Designing a nanobody against a DUF2795 domain-containing protein

The target, a bacterial DUF2795 domain-containing protein: MAELDDKDRKKLDTGQFALPEERKYPIPDESHARNALARVAQHGDEEQQREVREHVHERYPDVGS

The starting nanobody, numbered sequentially along its chain: QVQLVESGGGLVQAGGSLRLSCAASGFDISSGSNYWYRQAPGKEREWVAAIIGRHGTARYADSVKGRFTISRDNAKNTVYLQMNSLKPEDTAVYYCNVYLFSRGGGDITYWGQGTQVTVSA

Predicted complex (target, then binder):
């Protein structure tokens, strides 16, 4: 489980979130990015899933392919 | 030199409309994700709308769905926010923001200076 606690999430730059506008789905490394894809598939709407996928692919092109 | 310049703000009566523009120079606006935020006095900045990546999928905060439309004109390198059915609670400074997610490094974000929108009762 690559989930960060509240203190660690506050240290992340907003751009290290796959939904930066909501500061949701931290992707500071590939392990967190894979977790973000799994979590958004379970909990996110279609638009959130597309945004997370787009931002994960831009930063970690091999993740989720 | 990279710039984002907002325009189109002003004073409008409740129920009215405004169109905000965010003109980019120095980079291709379609290569990232584009956001509108707003900040009312004494409140935290909040997200309003987004147009995501090269696909251009639009997303909206619940408070503006059905009233606001984000769009992008790649030929003009400009993002727009059409605001209809304006309410006094929409009063805020509106900021354009762009995120460019890069491989192997730091993310690049750009902010405009903001444009004031005031909606009178």

Every structure here was predicted, and every statement about binding comes from those predictions, not from measurement.

1. The first candidate put lysine in place of both Ser31 (CDR1) and Tyr99 (CDR3). The starting nanobody could not be placed reliably on the target, so neither had known contacts. Computed binding went down. The placement stayed uncertain, leaving the loss unexplained.

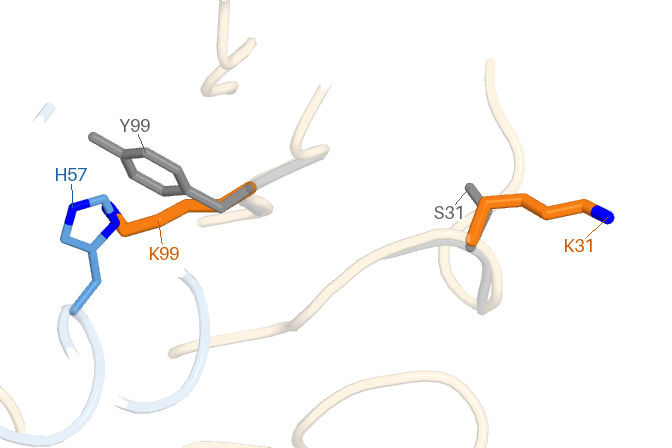
Lysines replacing Ser31 and Tyr99 near target His57, with old side chains gray, new ones orange and target residues blue. Throughout, dashed lines are the polar contacts of just the one model drawn; the discussion ignores those that don't recur across predictions.

2. Asparagine in place of Ser33 came with isoleucine in place of Tyr35, two CDR1 positions without established partners. This candidate underperformed the start in silico, and no dependable binding mode emerged.

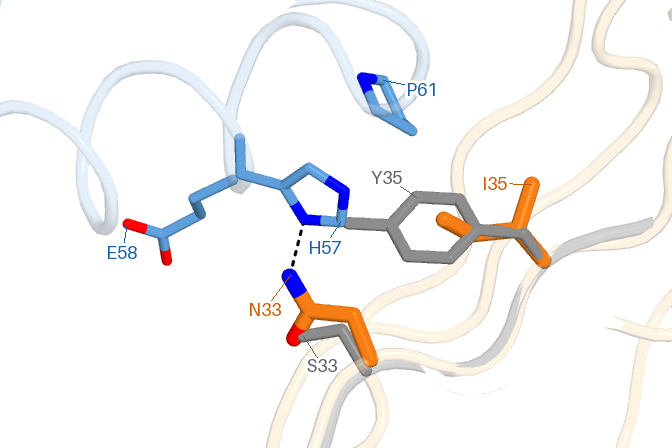
Asparagine for Ser33 and isoleucine for Tyr35, with target His57, Glu58 and Pro61.

3. Next came aspartate in place of Ser33 and tryptophan in place of Arg54 (CDR2), whose contacts were likewise unknown. The pair was expected to hurt. With the complex still ill-defined, there was no structural explanation.

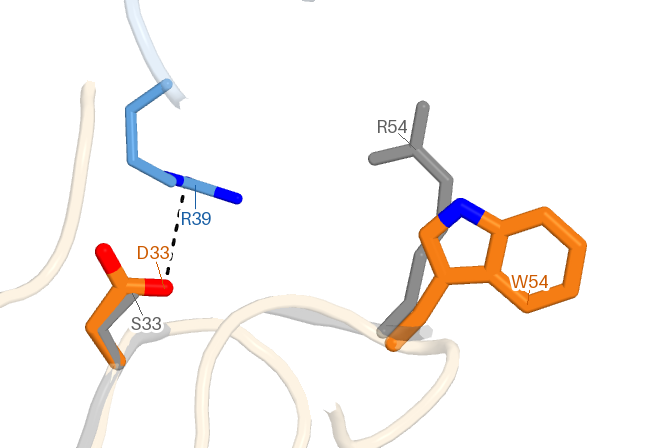
Aspartate for Ser33 and tryptophan for Arg54, with target Arg39.

4. Glutamate went in place of Gly53 (CDR2) and lysine in place of Asp107 (CDR3), again without known contacts. These substitutions were predicted to weaken binding. The orientation remained unsettled, and the start stayed the running best.

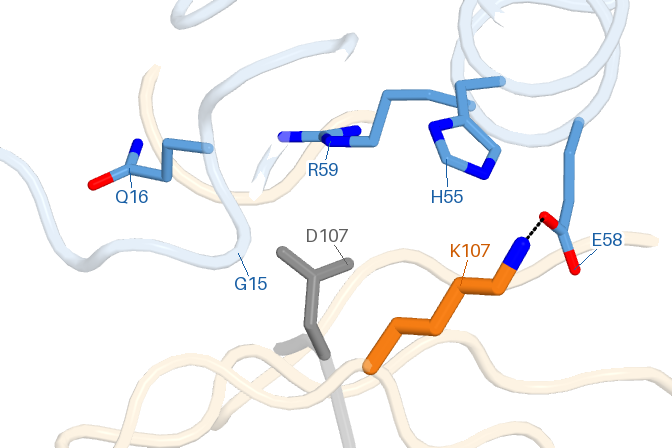
Lysine for Asp107, with target Gly15, Gln16, His55, Glu58 and Arg59.

5. This candidate had serine in place of Gly106 and glycine in place of Asp107, CDR3 neighbors with no assigned partners. Computed binding went up, making it the running best. A credible complex appeared: Gly107 formed a backbone-to-backbone hydrogen bond with target Gly15, while Ser106 grazed target Gly15, Gln16 and Arg59. A smaller, uncharged residue at 107 may have let the backbones approach, though neither substitution was tested alone.

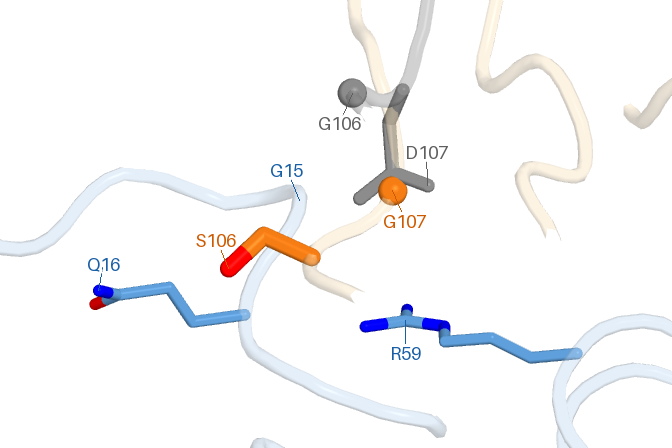
Serine for Gly106 and glycine for Asp107, with target Gly15, Gln16 and Arg59.

6. Lysine in place of Ile52 (CDR2) accompanied phenylalanine in place of Tyr99. Ile52 had rested against target Glu51 and Glu54. Tyr99 had lain against target Gly15, Pro20 and His55, hydrogen-bonding to target Arg59 and the Phe17 backbone. Computed binding fell sharply, and the complex lost its definition. Despite the nearby glutamates, lysine may have been too long; losing the tyrosine hydroxyl could also have mattered.

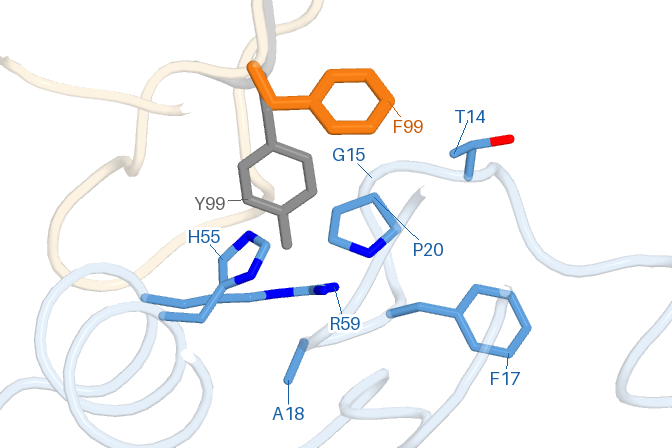
Phenylalanine for Tyr99, with target residues including Gly15, Phe17, Pro20, His55 and Arg59.

7. Aspartate was tried in place of Tyr35, and tyrosine in place of Gly107. Tyr35 had covered target Pro20 and Glu21 and hydrogen-bonded to target Glu51; Gly107 had held the target's Gly15 backbone. The candidate badly underperformed in silico, with no reliable placement. Aspartate probably faced repulsion from the glutamates, and tyrosine may have crowded the backbone contact.

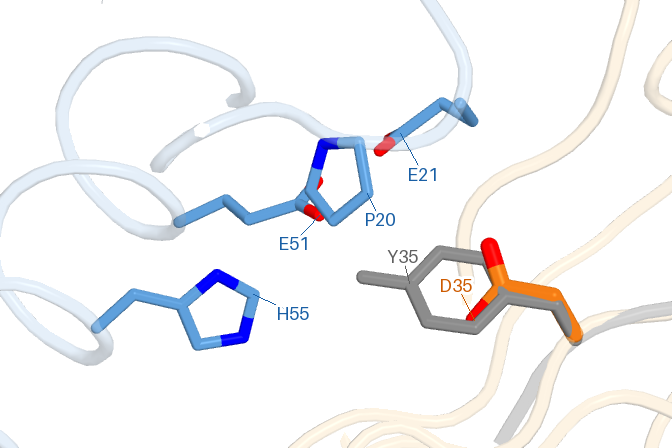
Aspartate for Tyr35, with target Pro20, Glu21, Glu51 and His55.

8. Arginine went in place of Tyr35, tyrosine in place of Ile52 and glutamine in place of Tyr99. The old residues had together contacted the target from Gly15 and Pro20 across to Glu51, Glu54, His55 and Arg59. The combination was predicted to weaken binding greatly. No trustworthy complex remained, perhaps because three fitted side chains had changed shape at once.

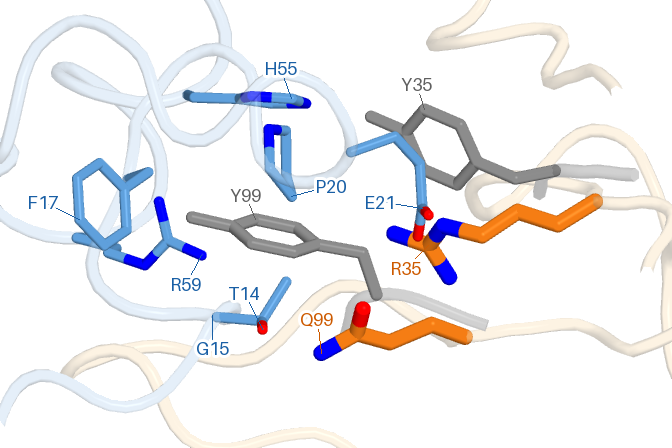
Arginine for Tyr35 and glutamine for Tyr99, with target residues including Gly15, Pro20, Glu21 and His55.

9. In CDR3, glutamine in place of Tyr99 joined arginine in place of Leu100 and aspartate in place of Gly107. Tyr99 and Gly107 had both engaged target Gly15, while Leu100 had no persistent partner. These changes were expected to hurt severely, and the docking became uncertain again. Lost nonpolar packing at 99 or the charge restored at 107 could have been responsible.

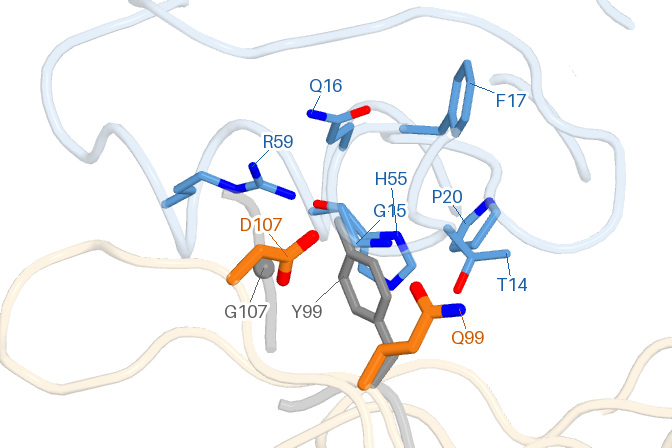
Glutamine for Tyr99 and aspartate for Gly107, with target residues including Gly15, Gln16, Pro20 and Arg59.

10. Arginine went in place of Ser102, asparagine in place of Ser106 and serine in place of Gly107. Both old serines had brushed target Arg59, and Gly107 had bonded to target Gly15. The candidate outperformed the running best in silico and replaced it. Ser107 kept the backbone bond, nestled against target Gly15 and added a hydrogen bond to target Arg59. Asn106 leaned on target Gln16, while Arg102 only skimmed target Glu58 and Arg59. Small polar side chains plausibly added contact without crowding.

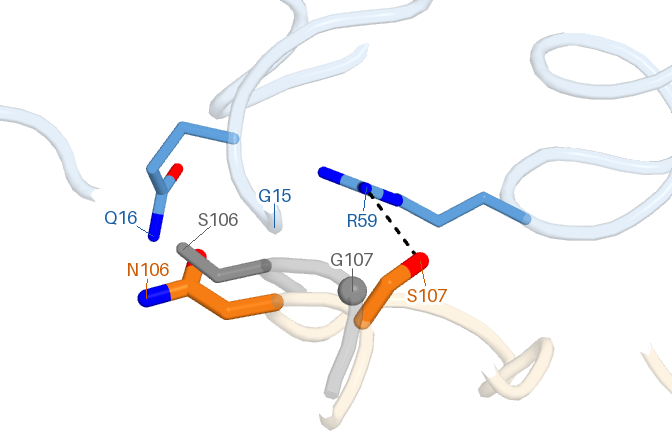
Asparagine for Ser106 and serine for Gly107, with target Gly15, Gln16 and Arg59.

11. Tyrosine in place of the binder's His55 (CDR2), which had grazed target Glu54, was paired with isoleucine in place of Tyr99, which had supplied packing and hydrogen bonds around target Phe17 and Pro20. Computed binding rose, and both were kept. Tyr55 remained peripheral, while Ile99 sat against target Thr14, Gly15 and Pro20. Binder Phe101 left target Glu58 for Phe17, Pro20 and Ile27. This hydrophobic repacking may have outweighed losing Tyr99's hydrogen bonds, Asn106's packing and Ser107's backbone-to-backbone bond.

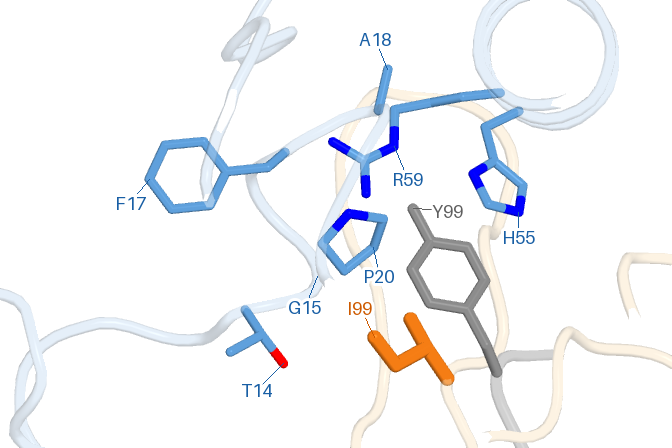
Isoleucine for Tyr99, with target residues including Thr14, Gly15, Phe17 and Pro20.

12. Threonine went in place of Asn34 (CDR1), which had no lasting contact, and glutamine in place of Thr109 (CDR3), which had skimmed target Asp13, Thr14 and Gly15. The pair was expected to help and was carried forward. Thr34 also lacked a partner, but Gln109 hydrogen-bonded to target Asp13 and Thr14 and lay against Gly15. Its longer reach may have helped, although binder Arg54 lost a salt bridge with target Glu58 and binder Phe101 left target Phe17.

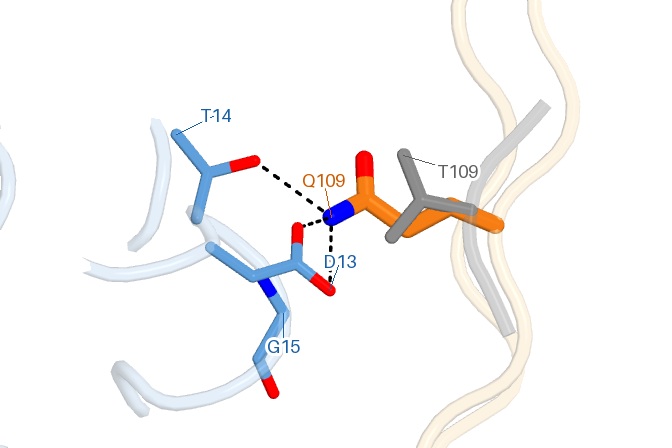
Glutamine for Thr109, with target Asp13, Thr14 and Gly15.

13. Threonine went in place of both Asp28 (CDR1) and Ile52, alanine in place of Gly53 and valine in place of Gly56 (CDR2). Ile52 had pressed against target Glu51, Glu54 and His55, and Gly53 had brushed target Glu54; the others had no regular partners. The set was predicted to strengthen binding and became the running best. Target Glu54 now took hydrogen bonds from Thr52 and the backbones of binder Ala53 and Tyr55. Val56 just reached it, and Thr28 stayed clear of the target. Surrounding this carboxylate with donors probably outweighed two lost links, from binder Arg59 to target Glu47 and from binder Gly104 to target Arg59.

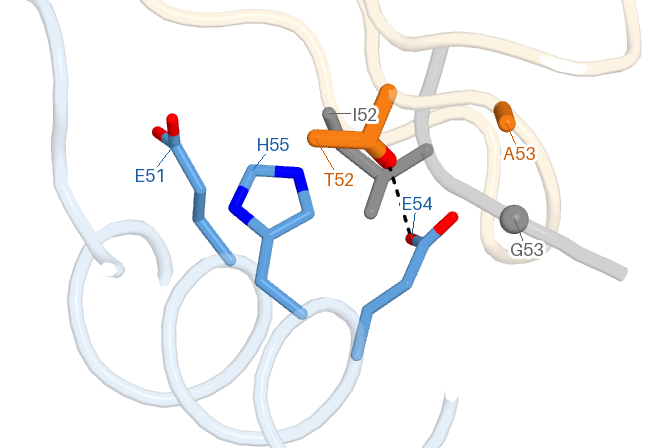
Threonine for Ile52 and alanine for Gly53, with target Glu51, Glu54 and His55.

14. Threonine in place of Ile99 came with tyrosine in place of Gln109. Ile99 had rested on target Gly15 and Pro20, while Gln109 by now only skimmed target Leu12 through Gly15. Computed binding went down. Tyr109 gained packing against target Leu12 and Gly15 and a hydrogen bond to the latter's backbone, but Thr99 lost steady contact. The lost hydrophobic fit at 99 seemed the likelier cause.

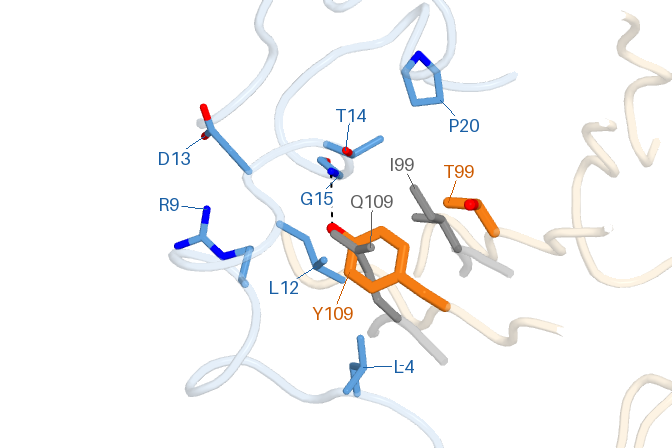
Threonine for Ile99 and tyrosine for Gln109, with target residues including Leu12, Gly15 and Pro20.

15. Serine went in place of Ala53, lysine in place of Ala58 (CDR2), and aspartate in place of both Ser107 and Gln109. Ala53 and Ser107 had hydrogen-bonded to target Glu54 and Gly15, respectively; Ala58 had grazed target Glu47, and Gln109 the target loop around Asp13. The candidate underperformed by a wide margin in silico. The nanobody shifted: Asp107 formed a salt bridge with target Arg53, Ser53 lost its hydrogen bond, and Lys58 and Asp109 found no partners. Negative charge near target Asp13 may have dislodged CDR3.

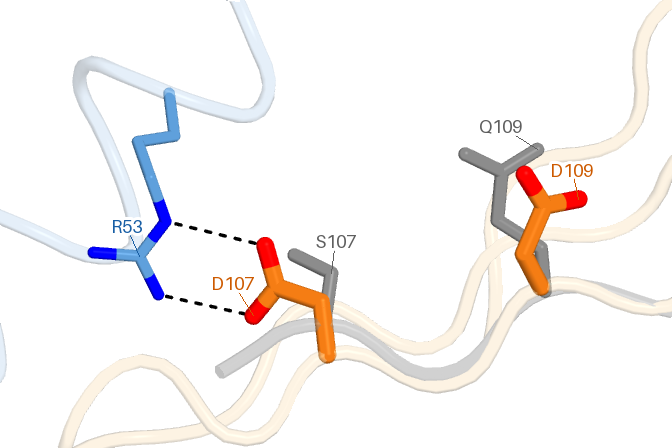
Aspartates for Ser107 and Gln109, with target Arg53.

16. Asparagine was tried in place of Thr52, and methionine in place of Tyr55. Both old residues had hydrogen-bonded to target Glu54, with Thr52 also touching target Glu51 and Tyr55 lying against target Arg50 and Glu54. The pair was predicted to weaken binding markedly. Asn52 touched both glutamates without a hydrogen bond, Met55 disengaged, and binder Thr57 and Arg59 lost some packing. CDR2's grip on the helix had apparently loosened.

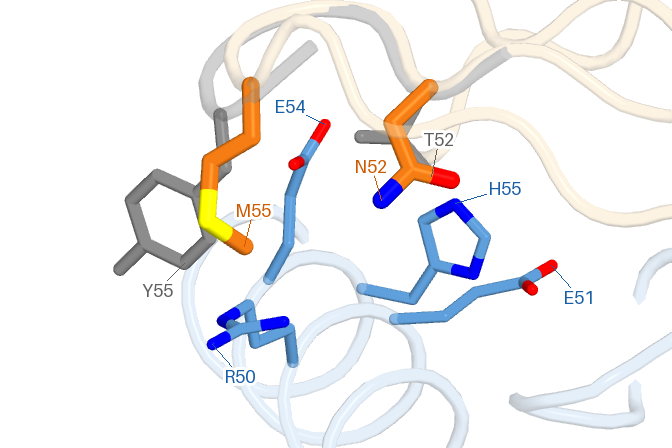
Asparagine for Thr52 and methionine for Tyr55, with target Arg50, Glu51, Glu54 and His55.

17. Leucine went in place of the binder's Arg59 (CDR2), valine in place of Ile99 and aspartate in place of Asn106. That arginine had formed salt bridges with target Glu21, Glu22 and Glu51; Ile99 had covered target Gly15 and Pro20, and Asn106 had brushed target Arg59. Computed binding was essentially unchanged, so the running best stood. Leu59 lay against target Glu47, Gln48 and Glu51, while Val99 and Asp106 made only light contact. Binder Phe101 regained target Phe17, and binder Gly104 its backbone bond with target Arg59. These gains may have compensated, or the salt bridges may have contributed little.

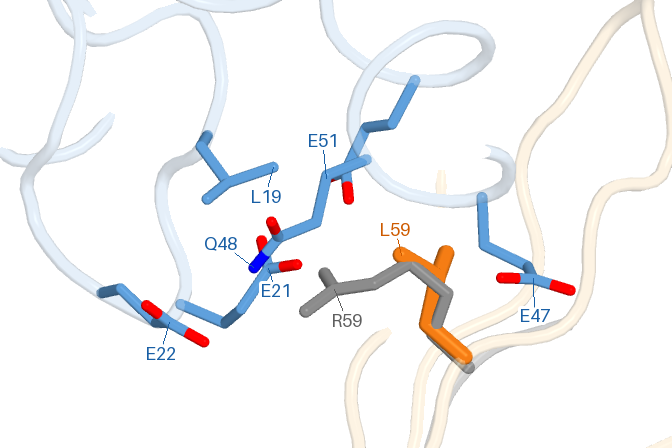
Leucine for binder Arg59, with target residues including Glu21, Glu22, Glu47, Gln48 and Glu51.

The best design overall was candidate 13, which had a confidently modelled interface and far outperformed the start in silico: QVQLVESGGGLVQAGGSLRLSCAASGFTISSGSTYWYRQAPGKEREWVAAITARYVTARYADSVKGRFTISRDNAKNTVYLQMNSLKPEDTAVYYCNVILFRRGGNSIQYWGQGTQVTVSA

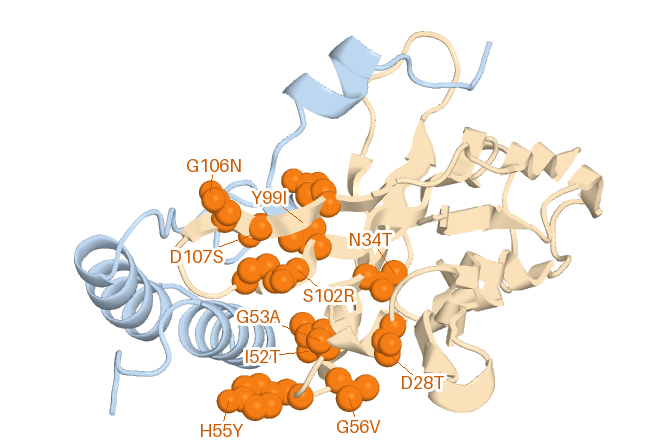
The final complex, with the target pale blue, the binder pale orange and side chains differing from the start as orange spheres.

Against the target's acidic helix, the predictions favored hydrogen-bond donors and a close fit. Binder Thr52 and the backbone of residues 53 to 55 held target Glu54, Tyr55 covered target Arg50, and Ser33 bonded to target His55. Binder Tyr35 bridged target Pro20, Glu21 and Glu51, and every candidate replacing it lost ground. Binder Arg59 paired with nearby glutamates, though leucine was tolerated there alongside other changes.

Around target Gly15, Pro20 and Ile27, the predictions favored hydrophobic isoleucine at binder position 99 and phenylalanine at 101, with a small, uncharged residue at 107, preferably serine, beside the target's Gly15 backbone. Since substitutions always came in groups, individual preferences remained inferences. On that evidence, the choices to avoid were charge or bulk at 107, lysine, glutamine or threonine at 99, lysine, tyrosine or asparagine at 52, and giving up the tyrosines at 35 and 55.